The target was a DJ-1/PfpI family protein from Mycoplasmopsis cynos.

Target sequence: MRKNLKSINIIKQLYEKMNKKLVAICDAPNVLSEHKIIQNEKFSSYPTDWSSEYRTSNWTTELISKSNNKLYTGNSPYSSAKLAFMVIIEVFGYDVALKTYQIFAGSPDAKEIVL

Starting minibinder sequence: MPEPTVERLSEDEVVFRDGDLTVTRLRDDDGRVHPFFTLDDARSADREGYARAFLRFALRSAAAVFDASSREALFDLATEVARQ

Here is the predicted structure of the unmutated complex.
């Protein structure tokens, strides 16, 4: 693991100081836990061997976790679309999410999002 | 409307910014790319455009898990988007 990463410091500033929403999937949430960006928040991640010591009591096997209305994590590539639409709905609204879904799913007449 | 920016922080670290959206990418010693998305509540006039951009980044980030060419393509994507 590399130390003093500028990328991690940017994420800390955006998430902790500026209170922005943070989204990560697969192994990325484990990196957030390792660097203490995730401290007590419930999170989902891919159970990689290297991350076992960072997947503590707040880690879950759930496909998707939402915590504190600002941390959104998925445990796998399989979670990516469902996680993305959860965030789109909450940030941009259901009407925008539905239009995005209609294009994504090739369903121009869809009245609801089905993932 | 501010233009998107891409900044290379190091050999292994890139940050892309586009209004309310920030994507930060870290490549670790094993070559795995870790994307992190941060965004504000939707205040942009082009909410549909941001939603599509976010979905595109999420799906491409997920694909990078499967192979090295996908990992490198993801790392380059931020620079390509910034040019458009």
């Amino acid at each position: 693991m590399r130390k003093n990463l500028k990328s991690i410091n940017i994420i800390k500033q955006l998430y902790e100081k500026m209170n922005k929403k943070l989204v990560a999937i697969c192994d990325a949430p484990n990196v957030l836990s390792e660097h203490k960006i995730i401290q007590n928040e419930k999170f989902s991640s891919y159970p990689t061997d290297w991350s076992s010591e960072y997947r503590t009591s707040n880690w879950t096997t759930e496909l998707i976790s939402k915590s504190n209305n600002k941390l959104y994590t998925g445990n796998s590539p399989y979670s990516s679309a469902k996680l993305a639409f959860m965030v789109i709905i909450e940030v941009f609204g259901y009407d925008v999410a539905l239009k995005t879904y209609q294009i994504f799913a090739g369903s121009p007449d869809a009245k609801e999002i089905v993932l | 409307m501010p233009e998107p920016t891409v900044e290379r922080l190091s050999e292994d670290e890139v940050v892309f910014r586009d209004g309310d959206l920030t994507v930060t990418r870290l490549r670790d010693d094993d070559g795995r790319v870790h994307p992190f998305f941060t965004l504000d509540d939707a205040r942009s006039a082009d909410r549909e455009g941001y939603a599509r951009a976010f979905l595109r980044f999420a799906l491409r980030s997920a694909a990078a898990v499967f192979d090295a060419s996908s990992r490198e393509a993801l790392f380059d994507l931020a620079t390509e988007v910034a040019r458009q």

All structures and binding outcomes here were predicted by computation, and none was tested by experiment.

## Mutant 1: positions 39 and 66

With L to F at position 39 and F to T at position 66, the binder's predicted hold on the target loosened. F39 kept the backbone hydrogen bond to target K21 and reached target V23 and V87, while T66 still met target P77. However, binder A42 lost its backbone bond to target V91, and binder V65 left P77, which may have outweighed the added packing.

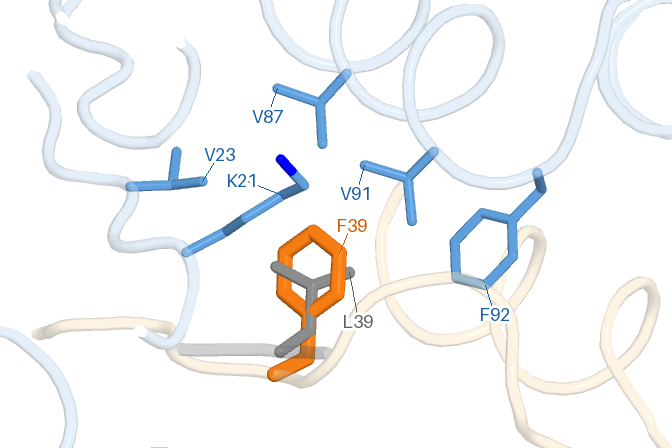
L to F at position 39 near target K21, V23, V87 and V91, with the old side chain gray, the new one orange and target residues blue. Dashes in these pictures mark polar contacts in a single prediction; a bond that most other predictions lack is treated as absent in the text.

## Mutant 2: positions 55 and 62

The interaction modelled for L to D at position 55 and A to E at position 62 lost much strength against the starting design. No reliable pose emerged. Binder L55 had rested against target F85 and F104, and binder A62 against target P77, so this helix face probably tolerated buried charge poorly.

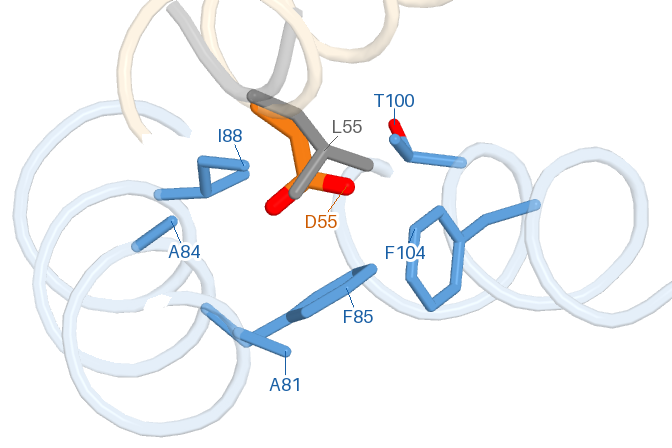
L to D at position 55, with target F85, I88 and F104.

## Mutant 3: positions 12 and 59

In the prediction, D to E at position 12 with L to V at position 59 seemed to hurt binding badly. Binder D12 had formed a salt bridge with target R2, and binder L59 had touched target F104. Both mutations conserved chemistry while altering reach, yet the binder could not be placed with confidence, leaving the cause unclear.

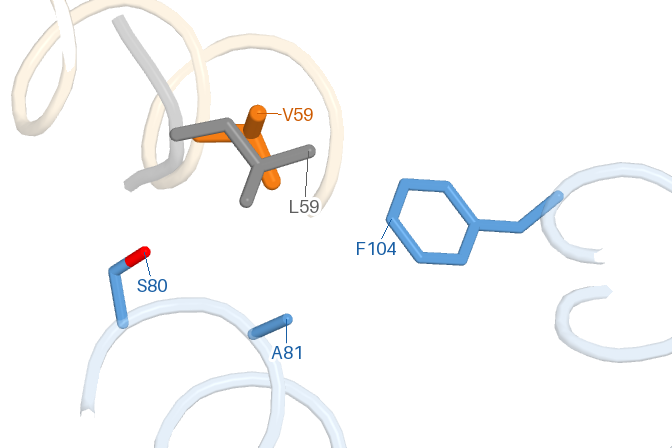
L to V at position 59, with target S80, A81 and F104.

## Mutant 4: positions 24 and 29

Given T to V at position 24 and D to E at position 29, the mutant was expected to surpass the starting design in binding. V24 lay against target S7 and I11 as threonine had, but a methyl in place of a hydroxyl plausibly suited the nonpolar I11. In a loop, E29 made fuller contact with target M1, so either could have helped. Both were carried forward.

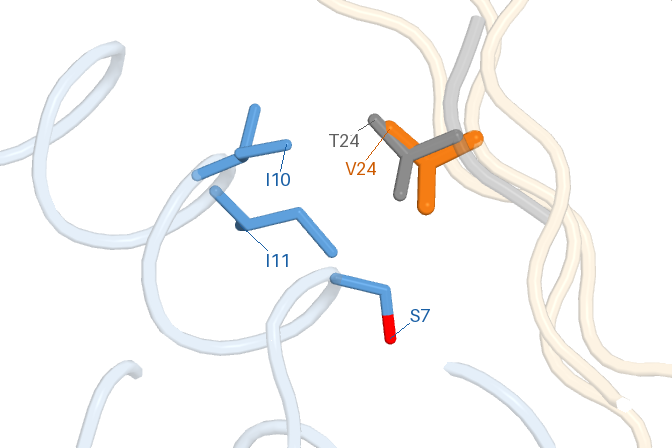
T to V at position 24, with target S7, I10 and I11.

## Mutant 5: positions 24 and 36

The forecast was that V to F at position 24 and F to Y at position 36 greatly weakened binding relative to the best design so far. No dependable complex was obtained. Binder V24 and F36 had shared target I11 from neighbouring strands, with F36 also meeting target A28, V31 and L32. An extra ring or hydroxyl may have fitted this nonpolar patch poorly.

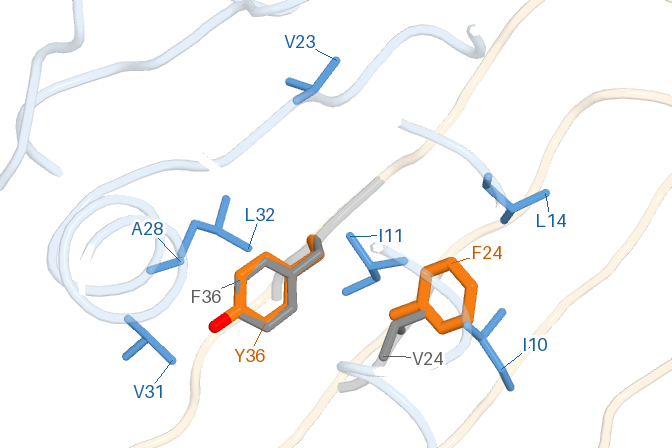
V to F at position 24 and F to Y at position 36, with target I11, A28, V31 and L32.

## Mutant 6: positions 17 and 36

With R to E at position 17 and F to W at position 36, the modelled hold loosened sharply. E17 gave up a faint contact with target I10. W36 added target I8 and A24 to its partners, but binder E13 lost its hydrogen bonds to the backbone of target K6 and S7. The larger ring may have gained contacts by disturbing the fit nearby.

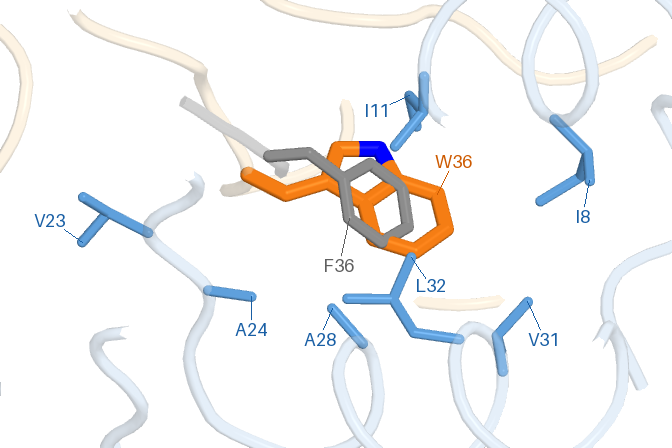
F to W at position 36, with target I8, I11, A24, A28, V31 and L32.

## Mutant 7: positions 15 and 29

The interaction computed for V to A at position 15 and E to P at position 29 was far weaker than that of the best design so far. A15 no longer grazed target I10, P29 left target M1, and binder L9 and E13 lost contacts with target K6. Proline restricts the backbone and may have reshaped its loop, although its effect was not isolated.

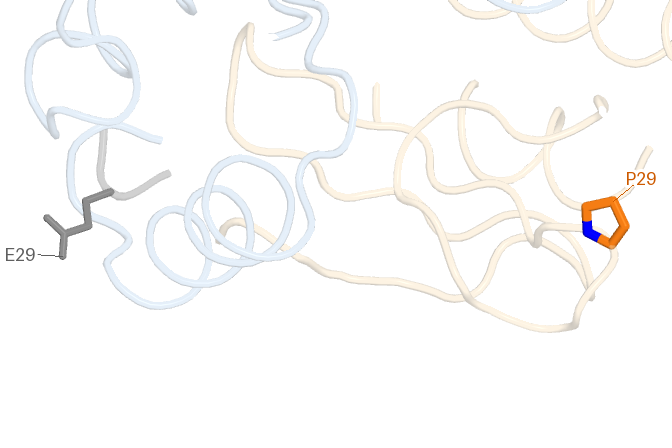
E to P at position 29, with the old binder laid onto the new pose.

## Mutant 8: positions 20 and 43

As modelled, D to N at position 20 with R to P at position 43 seemed to help binding. Neither loop position had held a steady contact before, but now N20 leaned on target F92 and P43 brushed it. Removing charges beside this aromatic ring may have been favorable, even though binder A51 left target I88. Both mutations joined the best design so far.

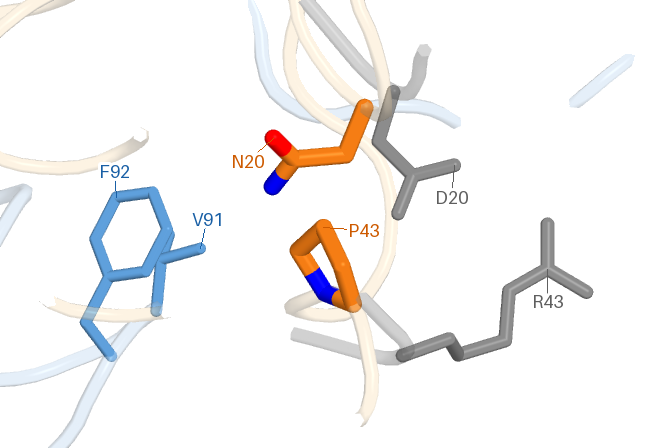
D to N at position 20 and R to P at position 43, with target V91 and F92.

## Mutant 9: positions 22 and 42

Given T to S at position 22 and A to G at position 42, binding was expected to fall far short of the best design so far. Each mutation removed a methyl group. S22 lost target L14, and G42 lost target V91 and F92, suggesting that these small nonpolar contacts helped seat the binder. Glycine may also have slackened its loop.

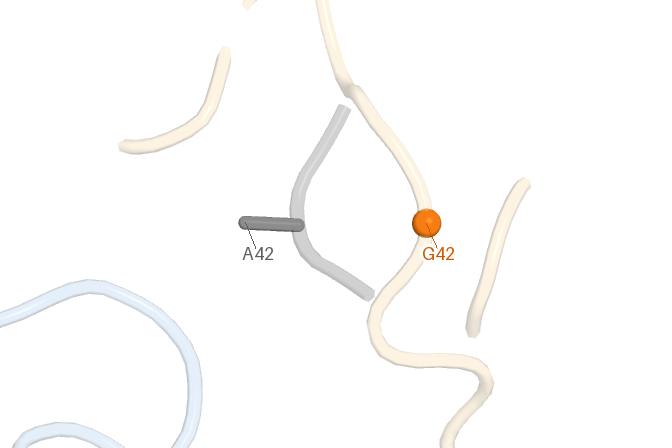
A to G at position 42, with the old binder superimposed on the new pose.

## Mutant 10: positions 55 and 62

The prediction was that L to I at position 55 and A to I at position 62 weakened binding severely. I55 gained target A84, I88 and T100, and I62 gained target S80, yet binder N20, A42 and V65 all lost contacts. Branching close to the backbone may have strained or displaced the helix, so hydrophobicity alone appeared insufficient here.

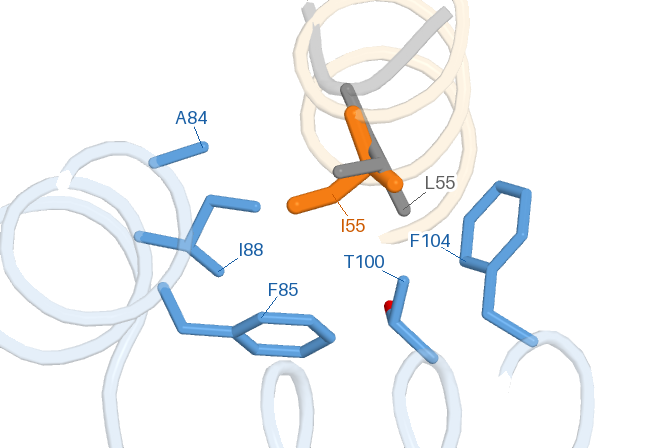
L to I at position 55, with target A84, F85, I88, T100 and F104.

## Mutant 11: positions 9 and 27

With L to M at position 9 and R to N at position 27, the predicted hold became much looser. Binder L9 had covered target K6, S7 and I10, whereas the more flexible M9 only skimmed K6. N27 lost the backbone hydrogen bond to target R2. Together these losses probably unsettled the grip on the target's N-terminal region.

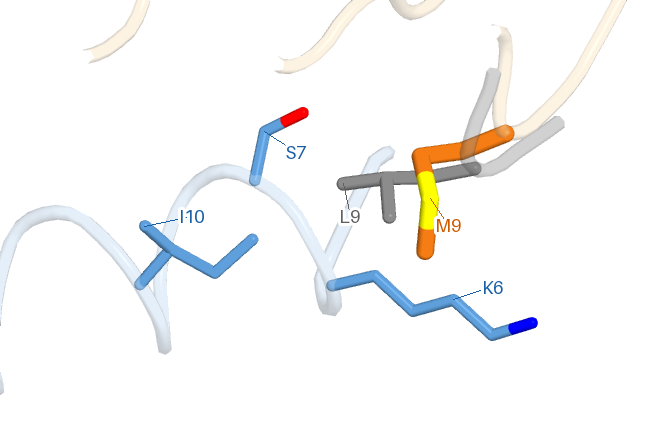
L to M at position 9, with target K6, S7 and I10.

## Mutant 12: positions 34 and 47

The interaction modelled for H to K at position 34 and R to M at position 47 roughly kept the strength of the best design so far. K34 formed a salt bridge with target D27 but left target V31, while M47 settled against target F92 and V96. Binder D30 also came near the like-charged D27, so gains and costs may have cancelled. Neither mutation was retained.

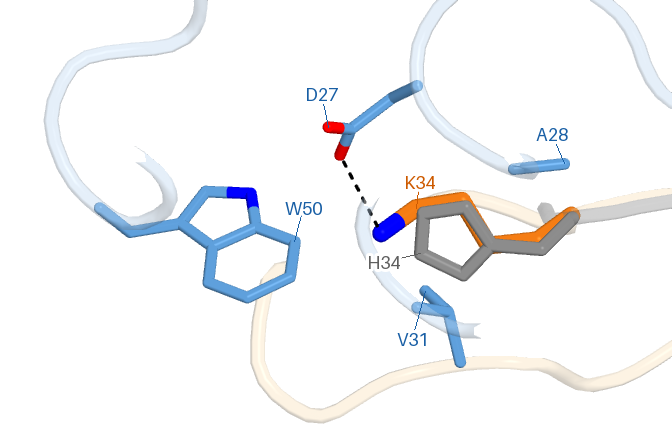
H to K at position 34, with target D27, A28 and V31.

## Mutant 13: positions 38 and 58

By computation, T to V at position 38 with A to V at position 58 seemed to improve binding. On its strand, V38 kept target L14 and exchanged target L22 for K20. On the helix, V58 pressed against target S80 and A84, which alanine had scarcely reached. Modest additions of nonpolar surface probably suited one or both sites, and both mutations were carried forward.

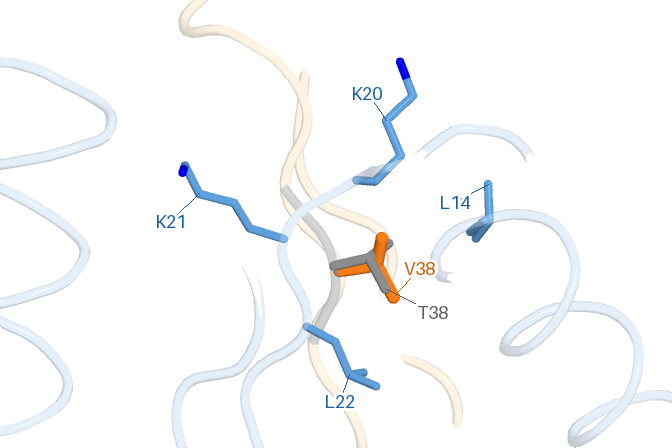
T to V at position 38, with target L14, K20 and L22.

## Mutant 14: positions 26 and 28

Given L to M at position 26 and D to V at position 28, the mutant was expected to bind far less well than the best design so far. Binder L26 had lain against target L5 and I8, but neither new residue held a lasting contact. Binder L9 also left target K6 and S7, suggesting that this part of the sheet had lifted away.

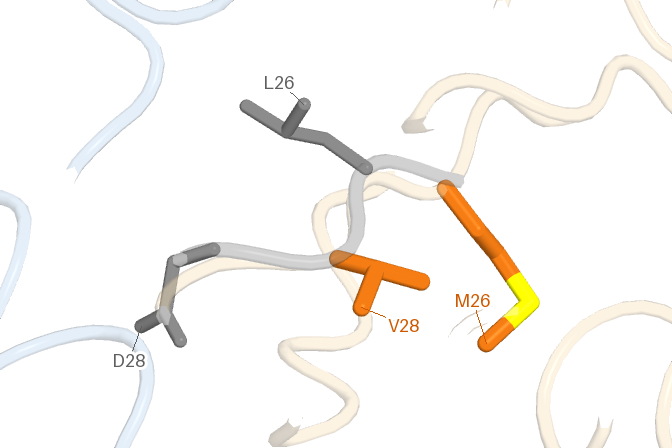
L to M at position 26 and D to V at position 28, with the old binder laid onto the new pose.

## Mutant 15: positions 50 and 64

The forecast was that Y to D at position 50 and A to R at position 64 left binding about unchanged. D50 still touched target F92, and position 64 had no steady partner before or after. Binder R47 and A51 gained contacts while A42 and E48 lost some, so the tyrosine ring appeared dispensable. The mutations were not kept.

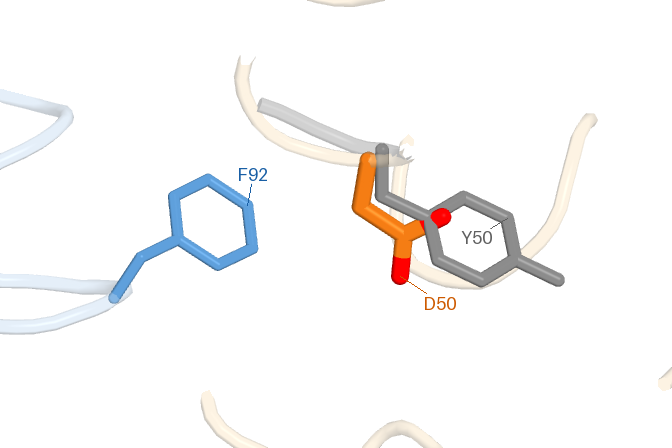
Y to D at position 50, with target F92.

## Mutant 16: positions 12 and 40

With D to W at position 12 and D to S at position 40, the computed hold loosened greatly. The aspartates' salt bridges to target R2 and K20, respectively, disappeared. W12 met target S7 and I10 instead, the pose shifted, and binder L9 lost target K6 and S7. The new packing apparently could not make up for these losses.

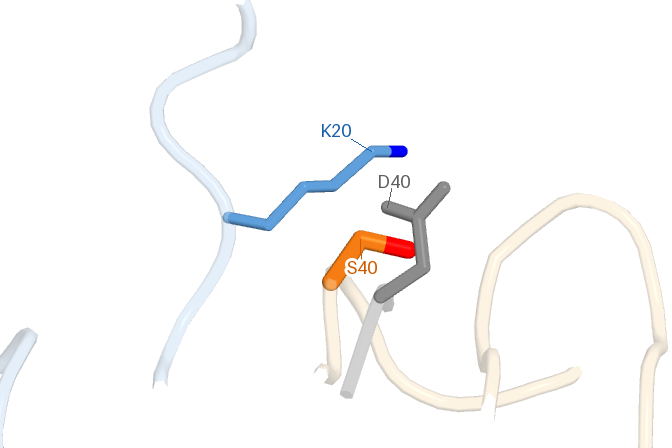
D to S at position 40, with target K20.

## The final design and the target's preferences

The best design overall was mutant 13, predicted to bind far better than the start, with a confidently modelled interface. It carried D to N at position 20, T to V at positions 24 and 38, D to E at position 29, R to P at position 43 and A to V at position 58.

Final sequence: MPEPTVERLSEDEVVFRDGNLTVVRLRDEDGRVHPFFVLDDAPSADREGYARAFLRFVLRSAAAVFDASSREALFDLATEVARQ

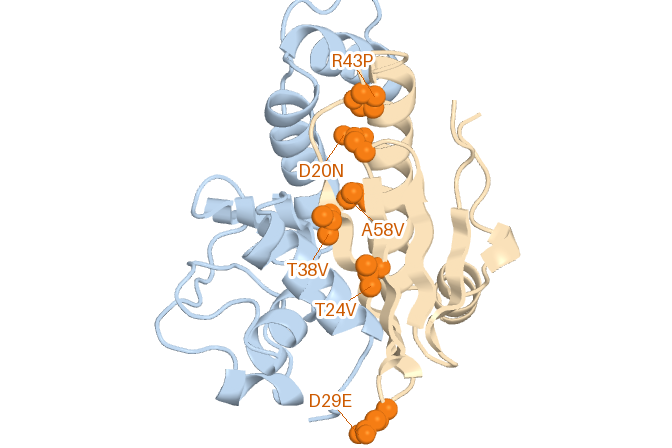
The final complex, with the target pale blue, the binder pale orange and side chains that differ from the start as orange spheres.

The predictions favored a binder sheet that paired backbones through F37 and L39 with target V23 and K21. Nonpolar side chains of the original size, binder L9, V24, L26, F36 and V38, covered the target from L5 to L14 and around V31. Acidic residues anchored the margins: binder D12 and D40 at target R2 and K20, and binder E13 at target K6 and S7.

On the binder helix, the predictions favored hydrophobic F54, L55, V58 and L59 across the target surface around A84, F85 and F104, with a small A62 at target P77. Uncharged binder residues at positions 20 and 43 appeared to suit target F92.

Because mutations came in pairs, individual preferences remained inferences. The predictions disfavored designs with charge or isoleucine at binder positions 55 and 62, larger aromatics at 36, methionine at 9 or 26, trimmed side chains at 22, 42 or 59, or replacements for the salt-bridging aspartates. They favored small adjustments that left these anchors in place.